Seeing How Side Chains Shape a Nanobody Against TonB

The target is the energy transducer TonB from Rhodovastum atsumiense: MPATTPIAAPAGPSQPQAAGTPAAPPHPPADYIGRIQARLLAVKRYPAEARARGEEGTVLLRFVLAADGEVLSARVIRSSGVTSLDTEGLAMIARAAPFPPLPDELRATPLALAVPVTFSLRSR

The starting nanobody, numbered sequentially along its chain, is: DVQLVESGGGLVQPGGSLRLSCAASGDTSYIYMTGWYRQAPGKQRELVATIESDGDINYADSVKGRFTISRDNAKNTVYLQMNSLRPEDTAVYYCNAVLISRSLTMRSYWGQGTLVTVSS

Structure prediction before any mutation:
Amino acid sequence: MPATTPIAAPAGPSQPQAAGTPAAPPHPPADYIGRIQARLLAVKRYPAEARARGEEGTVLLRFVLAADGEVLSARVIRSSGVTSLDTEGLAMIARAAPFPPLPDELRATPLALAVPVTFSLRSR
Amino acid sequence: DVQLVESGGGLVQPGGSLRLSCAASGDTSYIYMTGWYRQAPGKQRELVATIESDGDINYADSVKGRFTISRDNAKNTVYLQMNSLRPEDTAVYYCNAVLISRSLTMRSYWGQGTLVTVSS
């Protein structure tokens, strides 16, 4: 399965290795990403004004997690085109905090994540 | 920056009531959402209730009908009225403020917590 969640601090381009070159940060495991998405889904609400206007869209959110799962920062990096949906995306992150603690192998540095959140009125 | 100070915790018998207060100070004009979370020993912190700047309120299922969140904008204070308390409500309760800028950047601030103990 392709990875769908980018890591904020990818390894740099190919270059000669020198003594002490920092290791690239690892990618988060897929099961951890699934737990993040499940927490966001559990606290997702459709803003009433957006529902009343039939507004839909996808907001791309970037947020940074501490080792214990606390949210250090968050922002919208791609708007849905609807202000209330963008704001709900950020509120979802706040309501879901703290997220599950980072896996042990990732706890040395804060983890940056980019996660899409889709608002659709076509329920199945 | 926003500073949050909780008060009103204490020891109460099952079935009793407490009212928690969260006073906000500092740059409070951008507060989008204020809420209460709780953390029982050995558990992760969990949402209890939130109130948004437009007045929209949300409760965790475990507290609906027993807890009421409210806000006094003149005092920059949010309250949690806790009724029909149960031993499983025992936790440290934290106030949270979420600020969202016009550039759609979010910051979250926490108080230091107030202990609520419901003895069985």
């Amino acid at each position: 399965m392709p990875a769908t969640t980018p890591i904020a601090a990818p390894a740099g381009p190919s270059q000669p290795q020198a003594a002490g070159t920092p290791a690239a940060p690892p990618h988060p495991p897929a099961d951890y990403i699934g737990r993040i998405q499940a927490r966001l889904l559990a606290v997702k609400r459709y803003p009433a004004e957006a529902r009343a206007r039939g507004e839909e869209g996808t907001v791309l959110l970037r947020f940074v997690l501490a080792a214990d799962g606390e949210v250090l920062s968050a922002r919208v990096i791609r708007s849905s085109g609807v202000t209330s949906l963008d704001t709900e995306g950020l509120a979802m992150i706040a309501r879901a905090a703290p997220f599950p603690p980072l896996p042990d192998e990732l706890r040395a540095t804060p983890l940056a994540l980019a996660v899409p959140v889709t608002f659709s009125l076509r329920s199945r | 920056d926003v500073q949050l100070v909780e008060s009103g915790g204490g020891l109460v018998q099952p079935g009793g009531s407490l009212r928690l207060s969260c006073a906000a100070s500092g740059d409070t004009s951008y507060i989008y959402m204020t809420g209460w979370y709780r953390q029982a020993p050995g558990k992760q912190r969990e949402l209890v209730a939130t109130i948004e700047s437009d007045g929209d309120i949300n409760y965790a299922d475990s507290v609906k009908g027993r807890f009421t969140i409210s806000r006094d904008n003149a005092k920059n204070t949010v309250y949690l009225q806790m009724n029909s308390l149960r031993p499983e409500d025992t936790a440290v309760y934290y106030c949270n403020a979420v600020l969202i800028s016009r550039s759609l950047t979010m910051r979250s601030y926490w108080g230091q917590g107030t202990l609520v103990t419901v003895s069985s």

Every structure and binding verdict here comes from prediction, and none from measurement.

Is this binder improved by swapping M33->W in CDR1 and E52->Q in CDR2?

Result: It appears not; predicted binding worsens sharply. In the starting design, our template until something beats it, M33 rests against target R95, and E52 forms salt bridges with target R45 and R95. Lost charge or added bulk could be responsible, but the variant cannot be placed reliably on TonB.

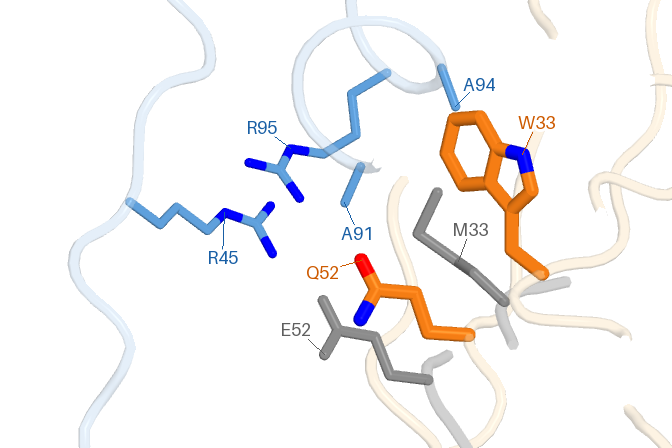
M33->W and E52->Q, with old side chains gray and new ones orange, beside target R45, A91, A94 and R95 in blue. Dashes in these pictures mark polar contacts in a single prediction; a bond that most other predictions lack is treated as absent in the text.

What is the verdict on T50->D in CDR2: tighter, looser, or the same binding?

Result: Looser, by prediction. Binder T50 only grazes target R95. An aspartate might seem a natural partner for that arginine, yet no dependable bound structure emerges, and the contacts leave the loss unexplained.

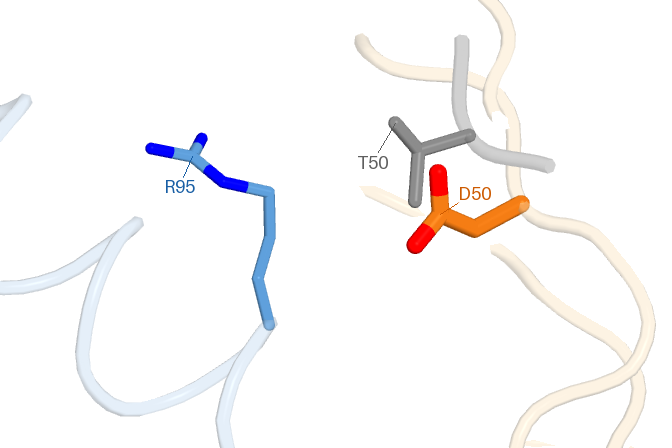
T50->D beside target R95.

Does V98->G in CDR3 make the nanobody bind better?

Result: No, it is predicted to bind far worse. Binder V98 lies against A94 on a target helix, and the variant has no convincing placement. Glycine removes the side chain and frees the backbone, either of which may unsettle CDR3.

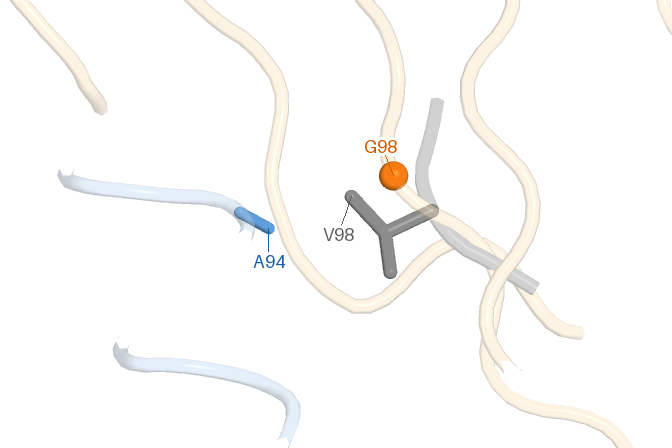
V98->G next to target A94.

Is the binder improved by M33->W alone?

Result: It appears not; modelled binding worsens, and the docking becomes uncertain. Flexible methionine probably fits against target R95 where a rigid indole cannot. The loss is smaller than in the first round, suggesting that E52->Q does harm of its own there.

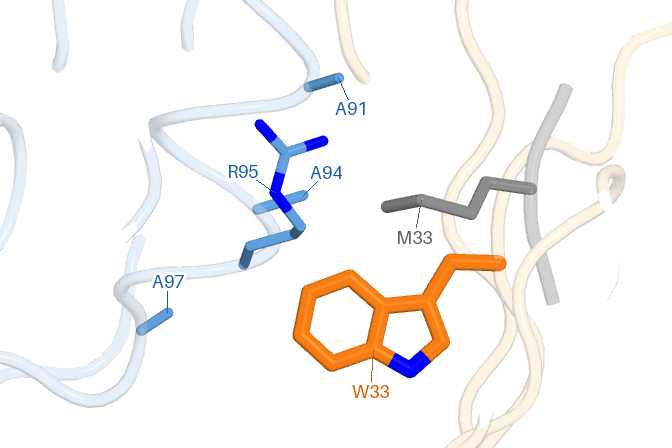
M33->W among target A91, A94, R95 and A97.

Tighter, looser, or the same with D56->G in CDR2?

Result: About the same, as computed, so the template stays. Binder D56 forms a salt bridge with target R45, which glycine scarcely reaches. That bridge seems dispensable, perhaps because binder E52 also pairs with this arginine in the template.

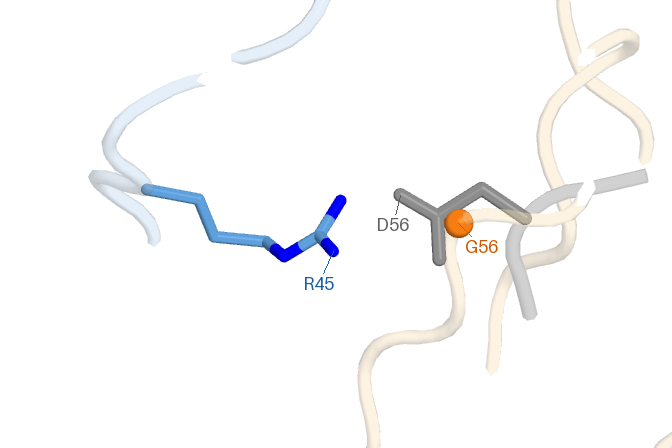
D56->G beside target R45.

Do I100->W and T105->E, both in CDR3, make for better binding?

Result: No, predicted binding is much worse. Binder I100 nestles against target L90, while T105 skims target A74, R75 and L90. Tryptophan may crowd the helix, but with paired swaps and no trustworthy structure, we cannot assign the blame.

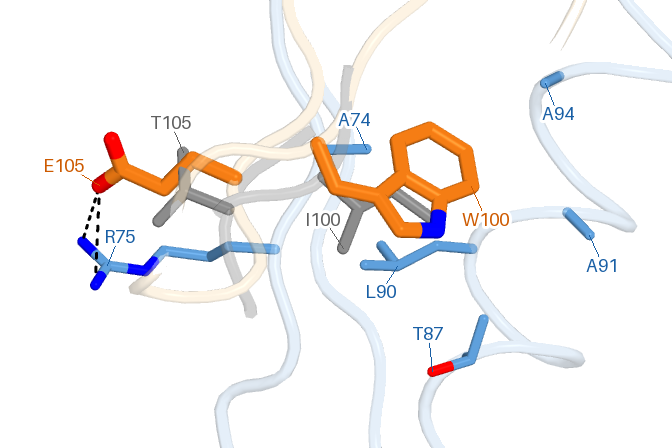
I100->W and T105->E with target A74, R75, T87, L90, A91 and A94.

Is the binder improved by I100->M?

Result: It appears not; binding is expected to weaken, and the variant finds no clear position. Methionine is still hydrophobic, so the surface around target L90 seems to prefer the compact, branched shape of isoleucine in particular.

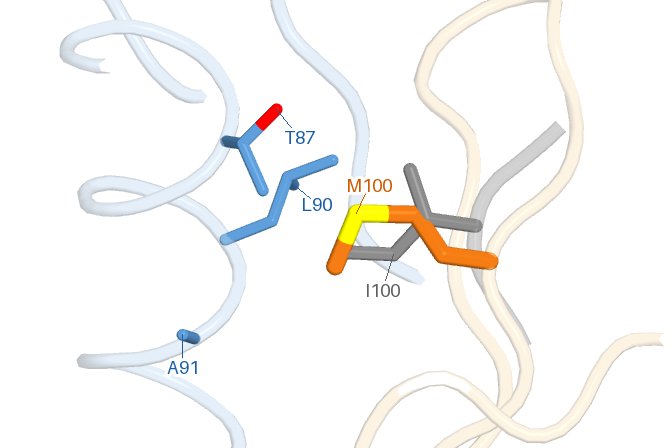
I100->M near target T87, L90 and A91.

What is your verdict on D56->E in CDR2 with L104->V in CDR3: tighter, looser, or the same?

Result: Tighter, by prediction, and both swaps enter the template. Binder E56 lies against target R45, here without the salt bridge that D56 makes. V104 keeps the backbone hydrogen bond to target V76 but gives up leucine's packing against target V76 and D86.

Nearby, binder I100 gains contact with target A91, and binder S103 meets target T87 and hydrogen-bonds to it. Binder R45 loses its salt bridge to target E70, while binder E52 escapes the like charge of target E88. The smaller valine may let CDR3 settle against the helix, though neither swap is tested alone.

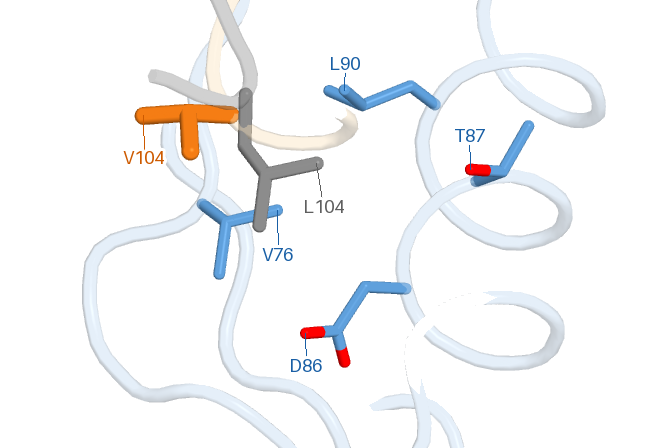
L104->V with target V76, D86, T87 and L90.

Does T105->F help this template bind better?

Result: No, computed binding is far worse. Where threonine brushes target A74, R75 and L90, phenylalanine presses against R75. That added contact does not explain the loss; possibly the ring disturbs its binder neighbours, V104 and M106, which pair with the backbone of the target strand.

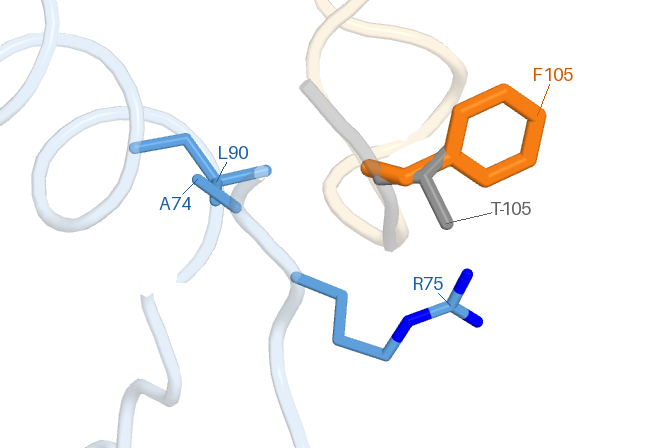
T105->F beside target A74, R75 and L90.

Is the binder improved by V98->A?

Result: It appears so; predicted binding strengthens, and A98 joins the template. Valine sits against target A94, whereas alanine hardly touches it, so the contacts offer no direct explanation. Given the earlier glycine result, a methyl group may ease crowding while still restraining the backbone.

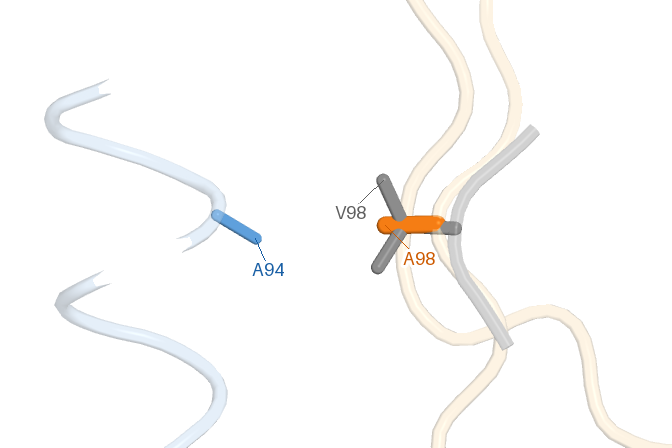
V98->A next to target A94.

Tighter, looser, or the same with T105->S?

Result: About the same in the prediction, and T105 stays. Serine makes the same glancing contacts with target A74, R75 and L90. Threonine's methyl group apparently matters little, and either small polar residue suits this position better than phenylalanine.

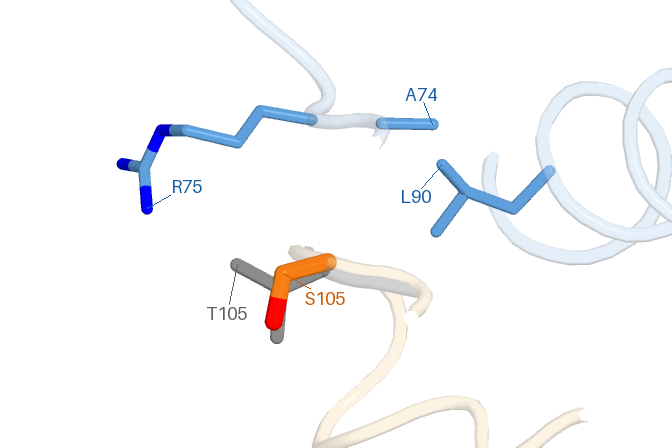
T105->S beside target A74, R75 and L90.

Do the CDR3 swaps S103->L and V104->F make the nanobody bind better?

Result: No, modelled binding drops steeply, with no credible complex. In the template, S103 hydrogen-bonds to target T87 and V104 pairs with the backbone of target V76. Leucine has no hydroxyl and both replacements add bulk, so lost bonding, crowding or both may be at work.

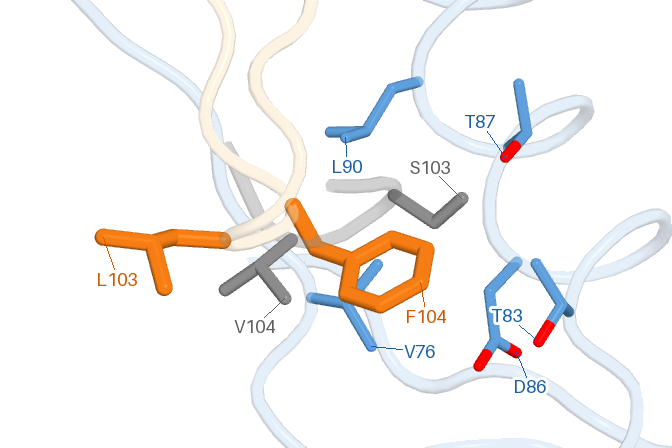
S103->L and V104->F among target V76, T83, D86, T87 and L90.

Is the binder improved by I100->Y?

Result: It appears not; predicted binding is far weaker. Binder I100 now fits against target T87, L90 and A91. The variant's placement is unreliable, but a long aromatic side chain with a polar tip plausibly overfills that patch of helix.

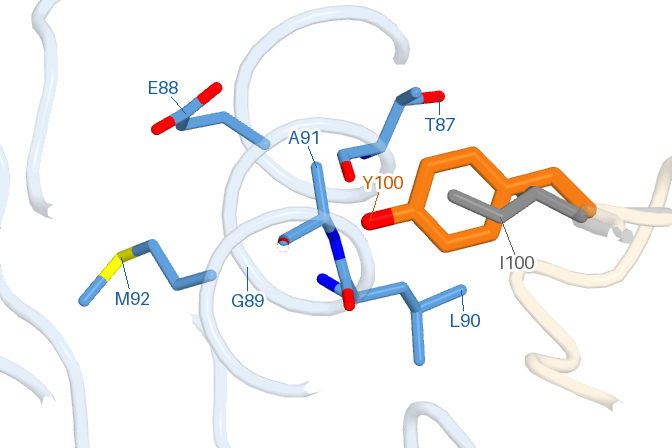
I100->Y, laid onto the template's pose, with the target stretch from T87 to M92.

What is the verdict on S108->R in CDR3: tighter, looser, or the same?

Result: Much tighter, by prediction, and R108 enters the template. Serine only just reaches target V71. Arginine forms a salt bridge with target E70, lies along target V71 and A97, and hydrogen-bonds to the backbone of target A94. Its binder neighbour R107 also gains a hydrogen bond to the backbone of target L72.

Arginine seems suited to this site along its whole length: the hydrocarbon stem can cover small nonpolar residues, while the charged tip can serve both an acid and a backbone carbonyl.

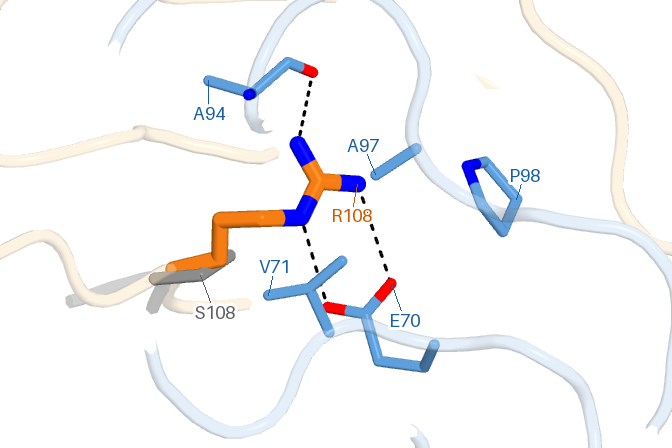
S108->R with target E70, V71, A94, A97 and P98.

Does R107->K, next door, make binding better?

Result: No, computed binding stays about the same, and the template keeps R107. Arginine hydrogen-bonds to the backbone of target L72 and leans on target S73, while lysine merely brushes L72. Those contacts seem to add little, which suggests that the previous round's gain comes mostly from R108 itself.

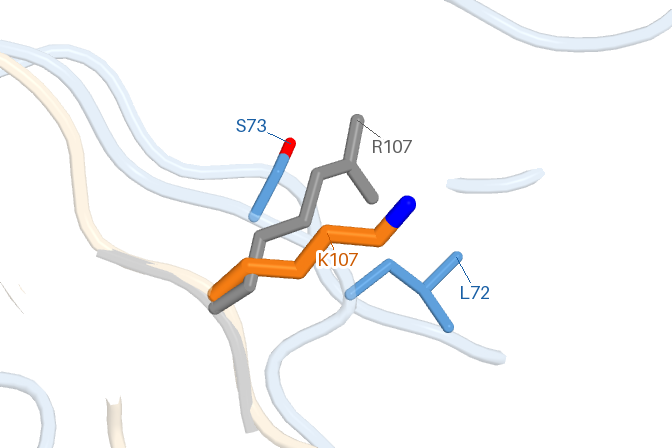
R107->K near target L72 and S73.

Is the binder improved by Y32->L in CDR1 with M106->Y in CDR3?

Result: It appears not; expected binding falls a long way, and no bound arrangement is convincing. Binder Y32 covers target T87 and A91. M106 pairs with the backbone of target A74 and tucks among target A74, L90, I93 and A94, between strand and helix. Tyrosine may be too rigid for that groove, but losing the ring at binder position 32 could matter too.

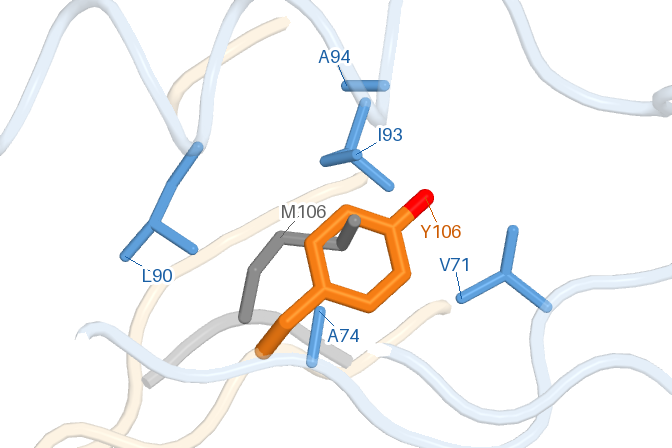
M106->Y among target V71, A74, L90, I93 and A94.

Tighter, looser, or the same with E56->L and I100->W?

Result: Far looser, as predicted, with no reliable structure. In the current template, E56 both touches target R45 and forms a salt bridge with it, which leucine cannot do. I100 sits against target T87, L90 and A91. Since glycine is tolerated at 56 while methionine and tyrosine hurt at 100, tryptophan is the likelier cause, though it is never tested alone.

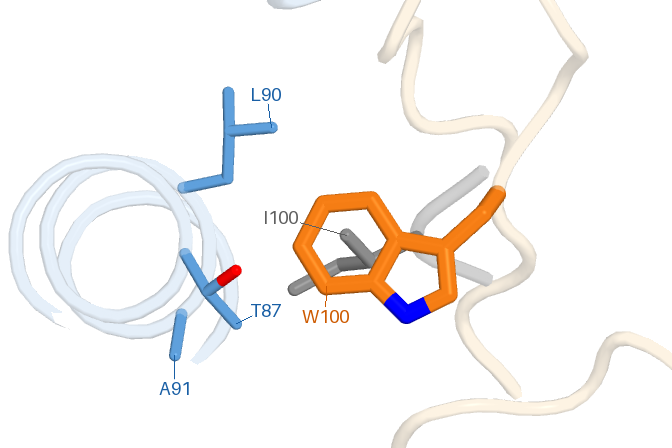
I100->W near target T87, L90 and A91.

The best design overall carries D56->E, V98->A, L104->V and S108->R, has a confidently modelled interface, and is predicted to bind far better than the start: DVQLVESGGGLVQPGGSLRLSCAASGDTSYIYMTGWYRQAPGKQRELVATIESDGEINYADSVKGRFTISRDNAKNTVYLQMNSLRPEDTAVYYCNAALISRSVTMRRYWGQGTLVTVSS

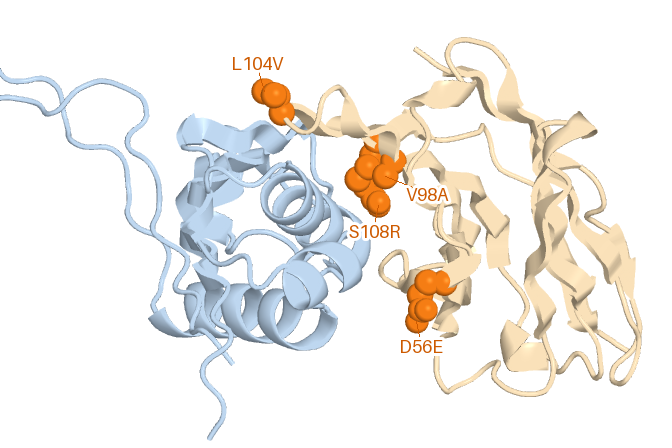
The whole final complex, with the target pale blue, the binder pale orange, and side chains that differ from the start as orange spheres.

So what does TonB want from a binder? The predictions favor a CDR3 that pairs with the target strand and fits closely against the adjoining helix. Binder V104 and M106 supply backbone hydrogen bonds to target V76 and A74, with the methionine reaching toward target L90, I93 and A94. Isoleucine is preferred over everything tried at binder position 100, accompanied on the helix by the ring of Y32 and by small, polar S103. The clearest gain from a single swap is arginine at 108, which links target E70 to the backbone of target A94.

Outside CDR3, the predictions favor flexible methionine at binder position 33 and, less certainly, an acid at 52 facing target R45 and R95. Framework residues Y37, Q44 and W110 meet target P98, P101 and E70 respectively, though their importance is untested. Binder position 56 tolerates glycine, and 107 tolerates lysine.

Elsewhere the predictions favor small side chains: alanine at binder position 98, and threonine or serine at 105. They argue against glycine at 98, aspartate at 50, and new aromatic rings at 33, 100 and 105. Rings at 104 and 106 also look risky, although that evidence comes only from paired swaps.